Engineer: The target is a nuclear transport factor 2 family protein from Xanthomonadaceae: MSAVPLPSRHSETKLRRLNSEYVEAFLNSDVDWYERHLASDFRCILPDGSLIDRARFLAETRQAAGMKAFDVEDVTVQFEGDTAIVQARTVYEKADGGRGQSLYTDVWIGRDGRWQALLAHITAVSAGS

The starting binder is a nanobody: QVQLVESGGGLVQAGGSLRLSCAASGFTFSKKAMHWYRQAPGKEREWVAAIYGGGGNTHYADSVKGRFTISRDNAKNTVYLQMNSLKPEDTAVYYCNVKAIDDEATLRSYWGQGTQVTVSA

Predicted complex (target, then binder):
């Protein structure tokens, strides 16, 4: 019997909710949520190109600076076997009052009977976009 | 559903003080970061301050640091903005904000109706 079901409408709905929860947890510095949903081997590539591991990500989440409001747009979910790829765009306010954008790709994996976030990759988009 | 109701605005002379309140309902208040924004006539809405749930870490826009204090009372589901040393450029409608996940699994911004603050020279 399969530990990861075939892609379906229920799986896509689940991943879309997990994506929203991931963003909400970021905005609220909800370390407990991340401890429950990040894979043990989770990694994150930050907008400056640095690669951080799960422990560093959790520590930085605990110490998050005040987050200006941002919105998430254009969410897509793709499935390949026990892997789901979630892509989206964030639109946020910059410190100088302008608007900024980032693109992200998050990789989720079906592991131990649940979806766990395996990788996050955030790319900053040029000013003026 | 999610409701935010601001109060406490008014007319005050420069150098004066006001305390804004935002009563919240329809979500688990103690876990959510709460924000204040403001919008002056003819300008885009700008972020003012945030207070996180749990330990209540606070953050401020540079234009208000040292003059404004955000706080919360989790027992009353209320967030406050104490505004001291007010200046005419603080004149704006002040809005309370929270982001929460709706019934369609989408993270949405929720806003109150706003409260007017007018600072006379």
């Amino acid at each position: 019997m399969s530990a990861v079901p075939l892609p379906s409408r229920h799986s896509e709905t689940k991943l879309r909710r997990l994506n929203s929860e991931y963003v909400e947890a970021f905005l609220n510095s909800d370390v407990d949520w991340y401890e429950r949903h990040l894979a043990s081997d989770f990694r994150c590539i930050l907008p400056d190109g640095s690669l951080i591991d799960r422990a560093r990500f959790l520590a930085e989440t605990r110490q998050a600076a005040g987050m200006k409001a941002f919105d998430v747009e254009d969410v897509t979910v793709q499935f390949e076997g026990d892997t789901a790829i979630v892509q989206a765009r964030t639109v946020y306010e910059k410190a100088d009052g302008g608007r900024g954008q980032s693109l992200y790709t998050d990789v989720w994996i079906g592991r131990d009977g649940r979806w766990q976030a395996l990788l996050a990759h955030i790319t900053a988009v040029s000013a003026g976009s | 559903q999610v409701q935010l109701v601001e109060s406490g605005g008014g007319l005050v002379q420069a150098g004066g003080s006001l305390r804004l309140s935002c009563a919240a309902s329809g979500f688990t208040f103690s876990k959510k970061a709460m924000h204040w924004y403001r919008q002056a006539p003819g300008k885009e809405r700008e972020w003012v301050a945030a207070i996180y749930g749990g330990g209540g870490n606070t953050h401020y826009a540079d234009s208000v640091k040292g003059r404004f204090t955000i706080s919360r009372d989790n027992a009353k589901n209320t967030v406050y903005l104490q505004m001291n040393s007010l200046k005419p450029e603080d004149t704006a409608v002040y809005y309370c904000n929270v982001k929460a996940i709706d019934d369609e699994a989408t993270l949405r911004s929720y806003w109150g109706q706003g409260t007017q603050v007018t600072v006379s020279a």

With each chain numbered sequentially, where is the site?

Analyst: It spans the target's helical stretch from Arg16 to Asn28 and a neighboring region from Gln63 to Asp71. All structures and binding effects here are computed, and none is measured. Each round is compared with the parent, the best design so far.

Engineer: The first round puts valine in place of Ile101 and proline in place of Ala105, both in the binder's CDR3. Ile101 rests against the target's Ser20, Glu21 and Glu24, while Ala105 touches Arg17 and hydrogen-bonds through its backbone to Ser20. What happens?

Analyst: The pair is predicted to weaken binding sharply. No reliable pose emerges, and this round cannot separate the two substitutions.

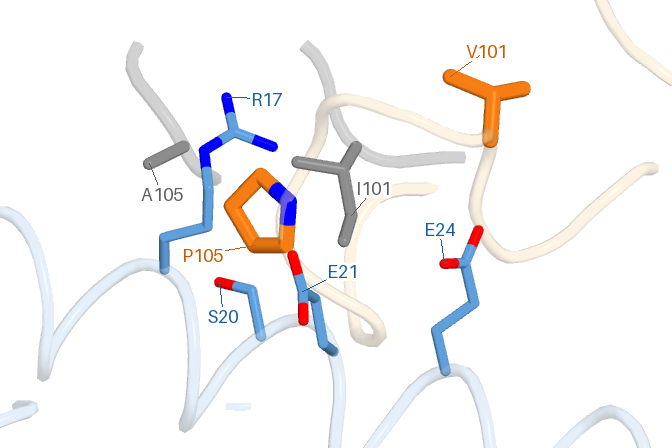
Valine in place of Ile101 and proline in place of Ala105, overlaid on the parent's pose, with old side chains gray, new ones orange, and target Arg17, Ser20, Glu21 and Glu24 blue. The close-ups each come from a single predicted structure, whose polar contacts are dashed; the text follows the consensus of the predictions, so the two can differ.

Engineer: What about proline in place of Ala105 alone, at that contact with the target's Arg17 and Ser20?

Analyst: That is enough for a large predicted weakening, again without a dependable pose. Proline restricts the backbone, which may distort the loop. Valine's own effect stays unknown.

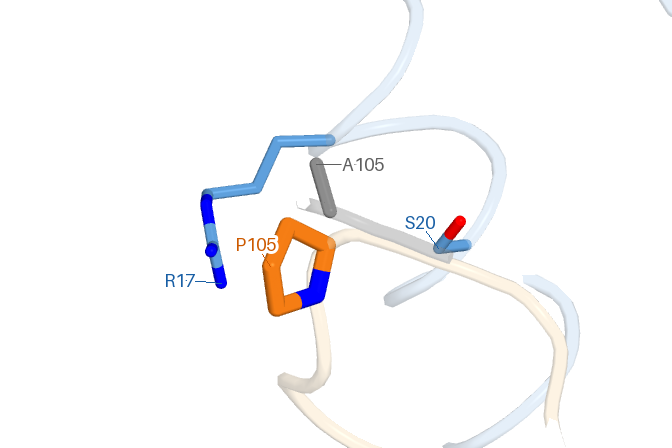
Proline in place of Ala105, overlaid on the parent's pose beside target Arg17 and Ser20.

Engineer: And arginine in place of Ile101, which lies against the target's Ser20, Glu21 and Glu24?

Analyst: It is predicted to weaken binding greatly, leaving the binder's placement uncertain. A positive charge looks attractive near glutamates, but isoleucine's compact, nonpolar shape probably matters more.

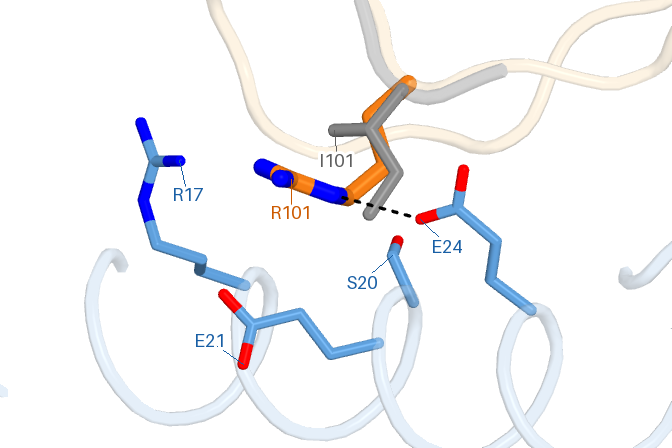
Arginine in place of Ile101, with target Arg17, Ser20, Glu21 and Glu24.

Engineer: In CDR2, Tyr52 contacts the target's Asn28 and Ser29 and hydrogen-bonds to the backbone of Met67. How does isoleucine in place of Tyr52 fare?

Analyst: It is predicted to strengthen binding and joins the parent. Ile52 settles against the target's Ala64 and Met67. The binder's Asn57 gains a hydrogen bond to the target's Gln63 backbone, while the binder's His59 loses its bond and packing with Gly66. A smaller nonpolar side chain may let CDR2 seat better.

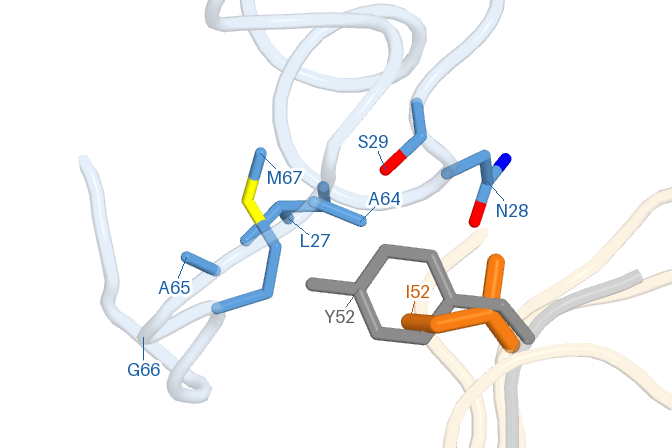
Isoleucine in place of Tyr52, with target residues including Asn28, Ser29, Ala64 and Met67.

Engineer: Lys32 in CDR1 forms a salt bridge with the target's Glu24. What does asparagine in place of Lys32 do?

Analyst: Predicted binding weakens severely, and no convincing complex forms. Asparagine is short and neutral, so the likely cause is the missing charge pair.

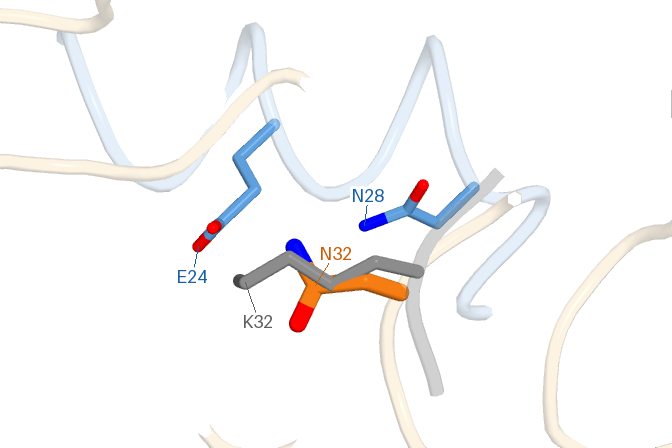
Asparagine in place of Lys32, with target Glu24 and Asn28.

Engineer: Next door, Ala33 hydrogen-bonds through its backbone to the target's Asn28. What about leucine in place of Ala33?

Analyst: The substitution is predicted to weaken binding. Leu33 keeps that bond and adds packing on the target's Leu27 and Met67, so the contacts don't explain the loss. The extra bulk may crowd the interface.

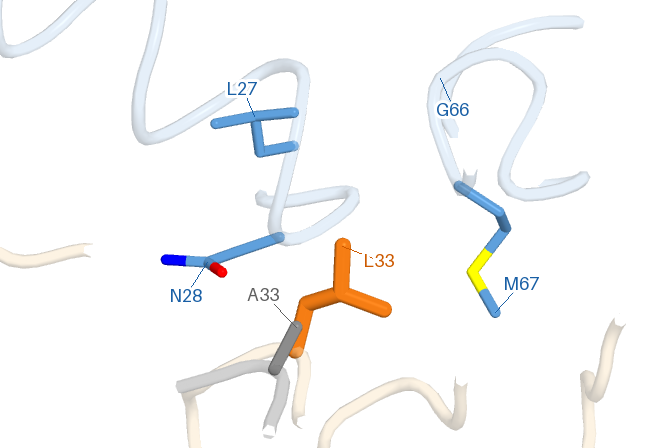
Leucine in place of Ala33, with target Leu27, Asn28, Gly66 and Met67.

Engineer: Suppose leucine goes in place of Ile101, against the target's Ser20, Glu21 and Glu24?

Analyst: It is predicted to weaken binding drastically, with no trustworthy pose. Leucine matches isoleucine in size and greasiness but branches farther from the backbone, which suggests that exact shape counts.

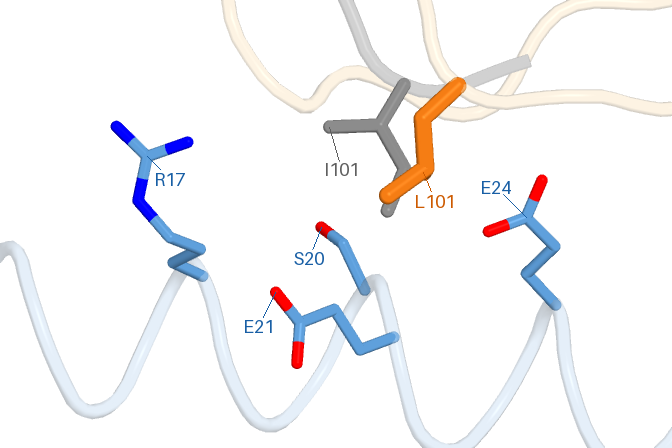
Leucine in place of Ile101, with target Arg17, Ser20, Glu21 and Glu24.

Engineer: Leu107 in CDR3 lies on the target's Val23 and Glu24. How about tyrosine in place of Leu107?

Analyst: A large weakening is predicted, and the binder finds no clear position. The long aromatic side chain may not fit where leucine meets the helix.

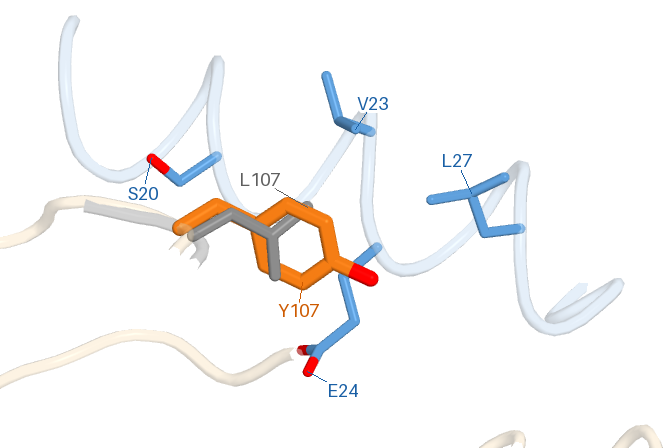
Tyrosine in place of Leu107, with target Ser20, Val23, Glu24 and Leu27.

Engineer: This round combines proline in place of Gly53 with glycine in place of Ala105. Gly53 in CDR2 has no lasting target contact, and Ala105 touches the target's Arg17 and bonds to Ser20. The result?

Analyst: Together they are predicted to strengthen binding, and both carry forward. Pro53 packs against the target's Asn28, while Gly105 keeps the Ser20 bond but gives up Arg17. Proline may steady CDR2 and glycine may relax CDR3, but neither can be credited alone.

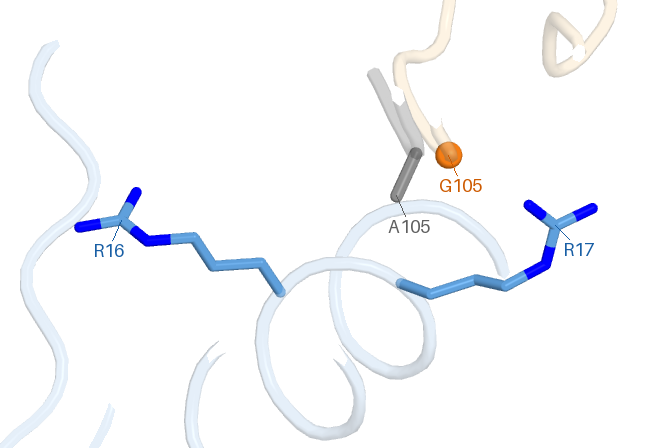
Glycine in place of Ala105, with target Arg16 and Arg17.

Engineer: Gly55, also in CDR2, makes no consistent contact with the target. What comes of aspartate in place of Gly55?

Analyst: Binding is predicted to strengthen, so the parent takes Asp55. It makes no consistent contact either, leaving the gain unexplained. An effect on loop shape or overall charge is possible.

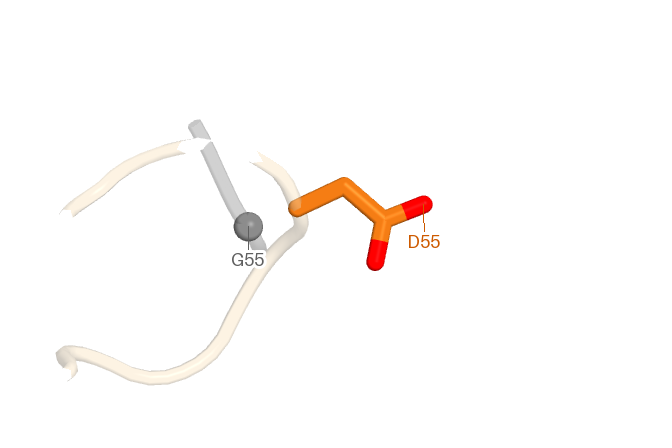
Aspartate in place of Gly55, with no target residue near enough to draw.

Engineer: What about histidine in place of Lys32, the salt-bridge partner of the target's Glu24?

Analyst: It is predicted to weaken binding substantially. His32 hydrogen-bonds to Glu24, and the binder's Lys99 gains packing on the target's Phe70, but the salt bridge is gone. Histidine is mostly neutral, so, as with asparagine, lysine's charge and reach seem to be missed.

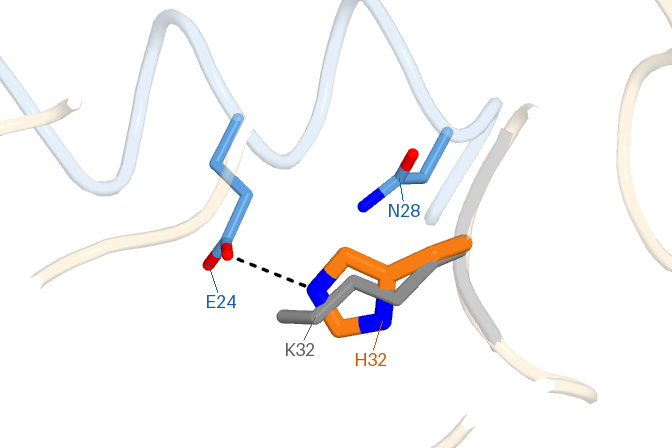
Histidine in place of Lys32, with target Glu24 and Asn28.

Engineer: Now take asparagine in place of His59 with valine in place of Gly105. His59 in CDR2 only grazes the target's Ala64 and Lys68, and Gly105 has its backbone bond to Ser20.

Analyst: The combination is predicted to weaken binding heavily. Asn59 touches the target's Gly66 and bonds to its backbone, and Val105 keeps the Ser20 bond and reaches Arg17. However, the binder's Ile52 leaves the target's Ala64 and Lys68, and the binder's Asn57 also leaves Ala64. That lost CDR2 packing may be the cost, though either substitution could cause it.

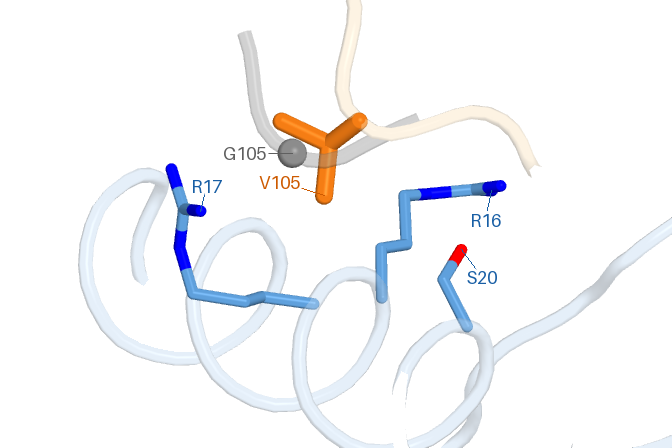
Valine in place of Gly105, with target Arg16, Arg17 and Ser20.

Engineer: Asp102 in CDR3 just brushes the target's Arg17. What does glutamate in place of Asp102 give?

Analyst: Weaker binding is predicted. Glu102 still only brushes Arg17. Elsewhere, the binder's Tyr37 meets the target's Ala69, the binder's Trp47 and Lys99 gain hydrogen bonds with the target's Glu93 and Phe70 respectively, and Ile52 loses the target's Lys68. These scattered shifts offer no clear explanation.

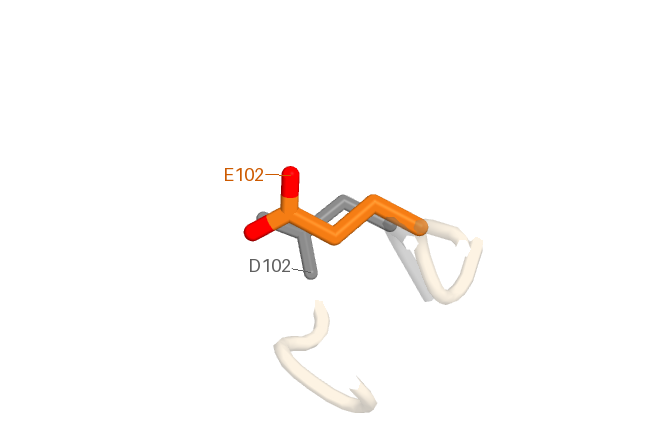
Glutamate in place of Asp102, with no target residue close enough to show.

Engineer: Lys31 in CDR1 bonds through its backbone to the target's Asn28. And with asparagine in place of Lys31?

Analyst: That is predicted to weaken binding. The backbone bond survives, so the contacts reveal no cause. Lysine's charge may help at a distance, given the target's nearby glutamates.

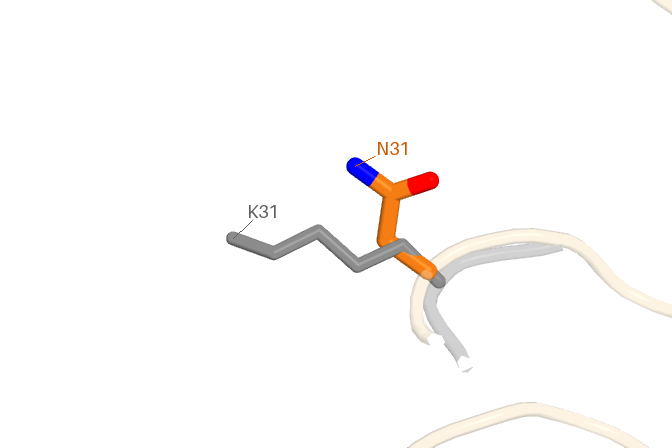
Asparagine in place of Lys31, with no target residue within drawing range.

Engineer: How does alanine in place of Ile101 do, where isoleucine covers the target's Ser20, Glu21 and Glu24?

Analyst: Predicted binding weakens by a wide margin. Ala101 scarcely reaches Glu24, so a methyl group is probably too small to supply the packing.

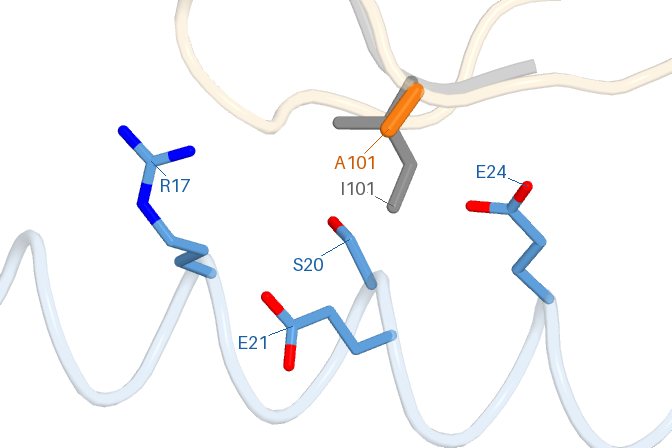
Alanine in place of Ile101, with target Arg17, Ser20, Glu21 and Glu24.

Engineer: And histidine in place of Ile101, on that same patch of the target's helix?

Analyst: It is predicted to weaken binding greatly, and no credible pose appears. A flat, polar ring presumably cannot reproduce isoleucine's fit.

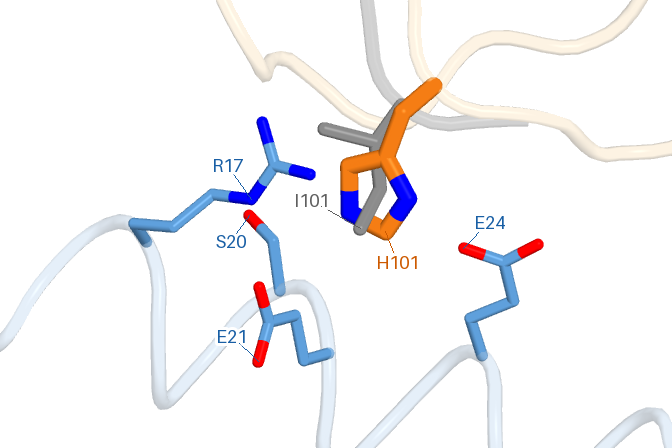
Histidine in place of Ile101, with target Arg17, Ser20, Glu21 and Glu24.

Engineer: What about proline in place of Gly105, whose backbone bonds to the target's Ser20?

Analyst: The prediction is a steep weakening of binding. Pro105 keeps that bond and touches the target's Arg16 and Arg17, and the binder's Lys99 gains a bond to the target's Phe70 backbone. But the binder's Trp47, Ile52 and Asp62 lose contacts with the target's Glu93, Lys68 and Ala95, respectively. A stiffer CDR3 may tilt the whole nanobody.

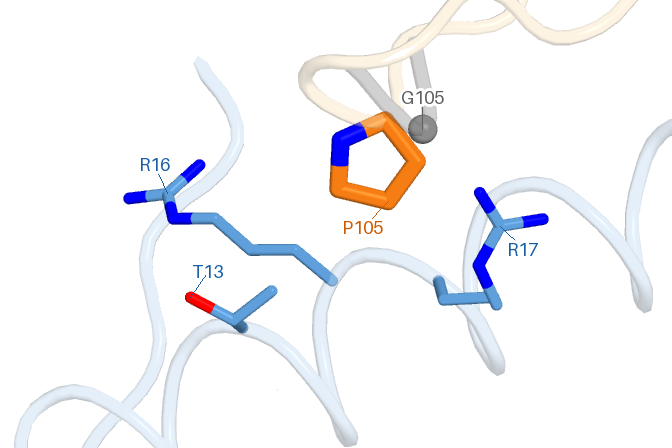
Proline in place of Gly105, with target Thr13, Arg16 and Arg17.

Engineer: Which design comes out best overall?

Analyst: The one carrying Ile52, Pro53, Asp55 and Gly105. It has a confidently modelled interface and is predicted to bind far more strongly than the start.

Its sequence is: QVQLVESGGGLVQAGGSLRLSCAASGFTFSKKAMHWYRQAPGKEREWVAAIIPGDGNTHYADSVKGRFTISRDNAKNTVYLQMNSLKPEDTAVYYCNVKAIDDEGTLRSYWGQGTQVTVSA

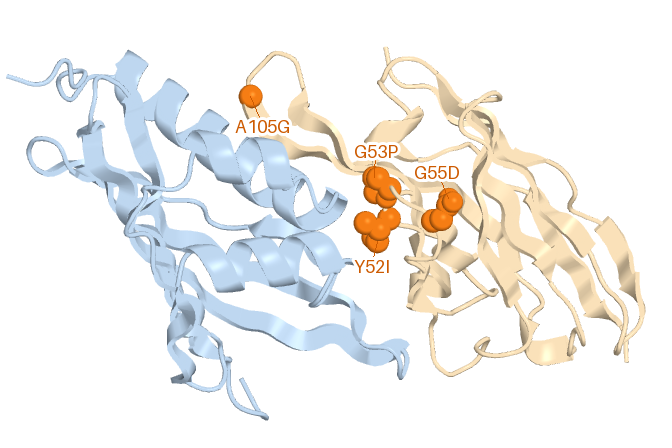
The whole final complex, with the target pale blue, the binder pale orange and the substituted side chains as orange spheres.

Engineer: So what does this target want from a binder?

Analyst: Along the target's helix, the predictions favor lysine at binder position 32 to pair with Glu24, isoleucine at 101 against Ser20, Glu21 and Glu24, and leucine at 107 on Val23 and Glu24. They favor a small residue at 105, whose backbone bonds to Ser20. Around the target's Asn28, they prefer Lys31 and Ala33, both bonding through the backbone. In CDR2 they favor Ile52 against the target's Ala64 and Lys68, Asp55 for unclear reasons, and Pro53, though only as tested with Gly105.

Other modelled contacts go untested by substitution. The binder's Lys99 pairs with the target's Asp71, and the framework's Trp47 and Asp62 meet the target around Glu93 and Ala95.

The predictions argue against losing the positive charge at binder positions 31 or 32, reshaping 101, enlarging 33, 102 or 107, and placing proline at 105. Added contacts alone are a poor guide, since several variants gain them and are still predicted to bind more weakly.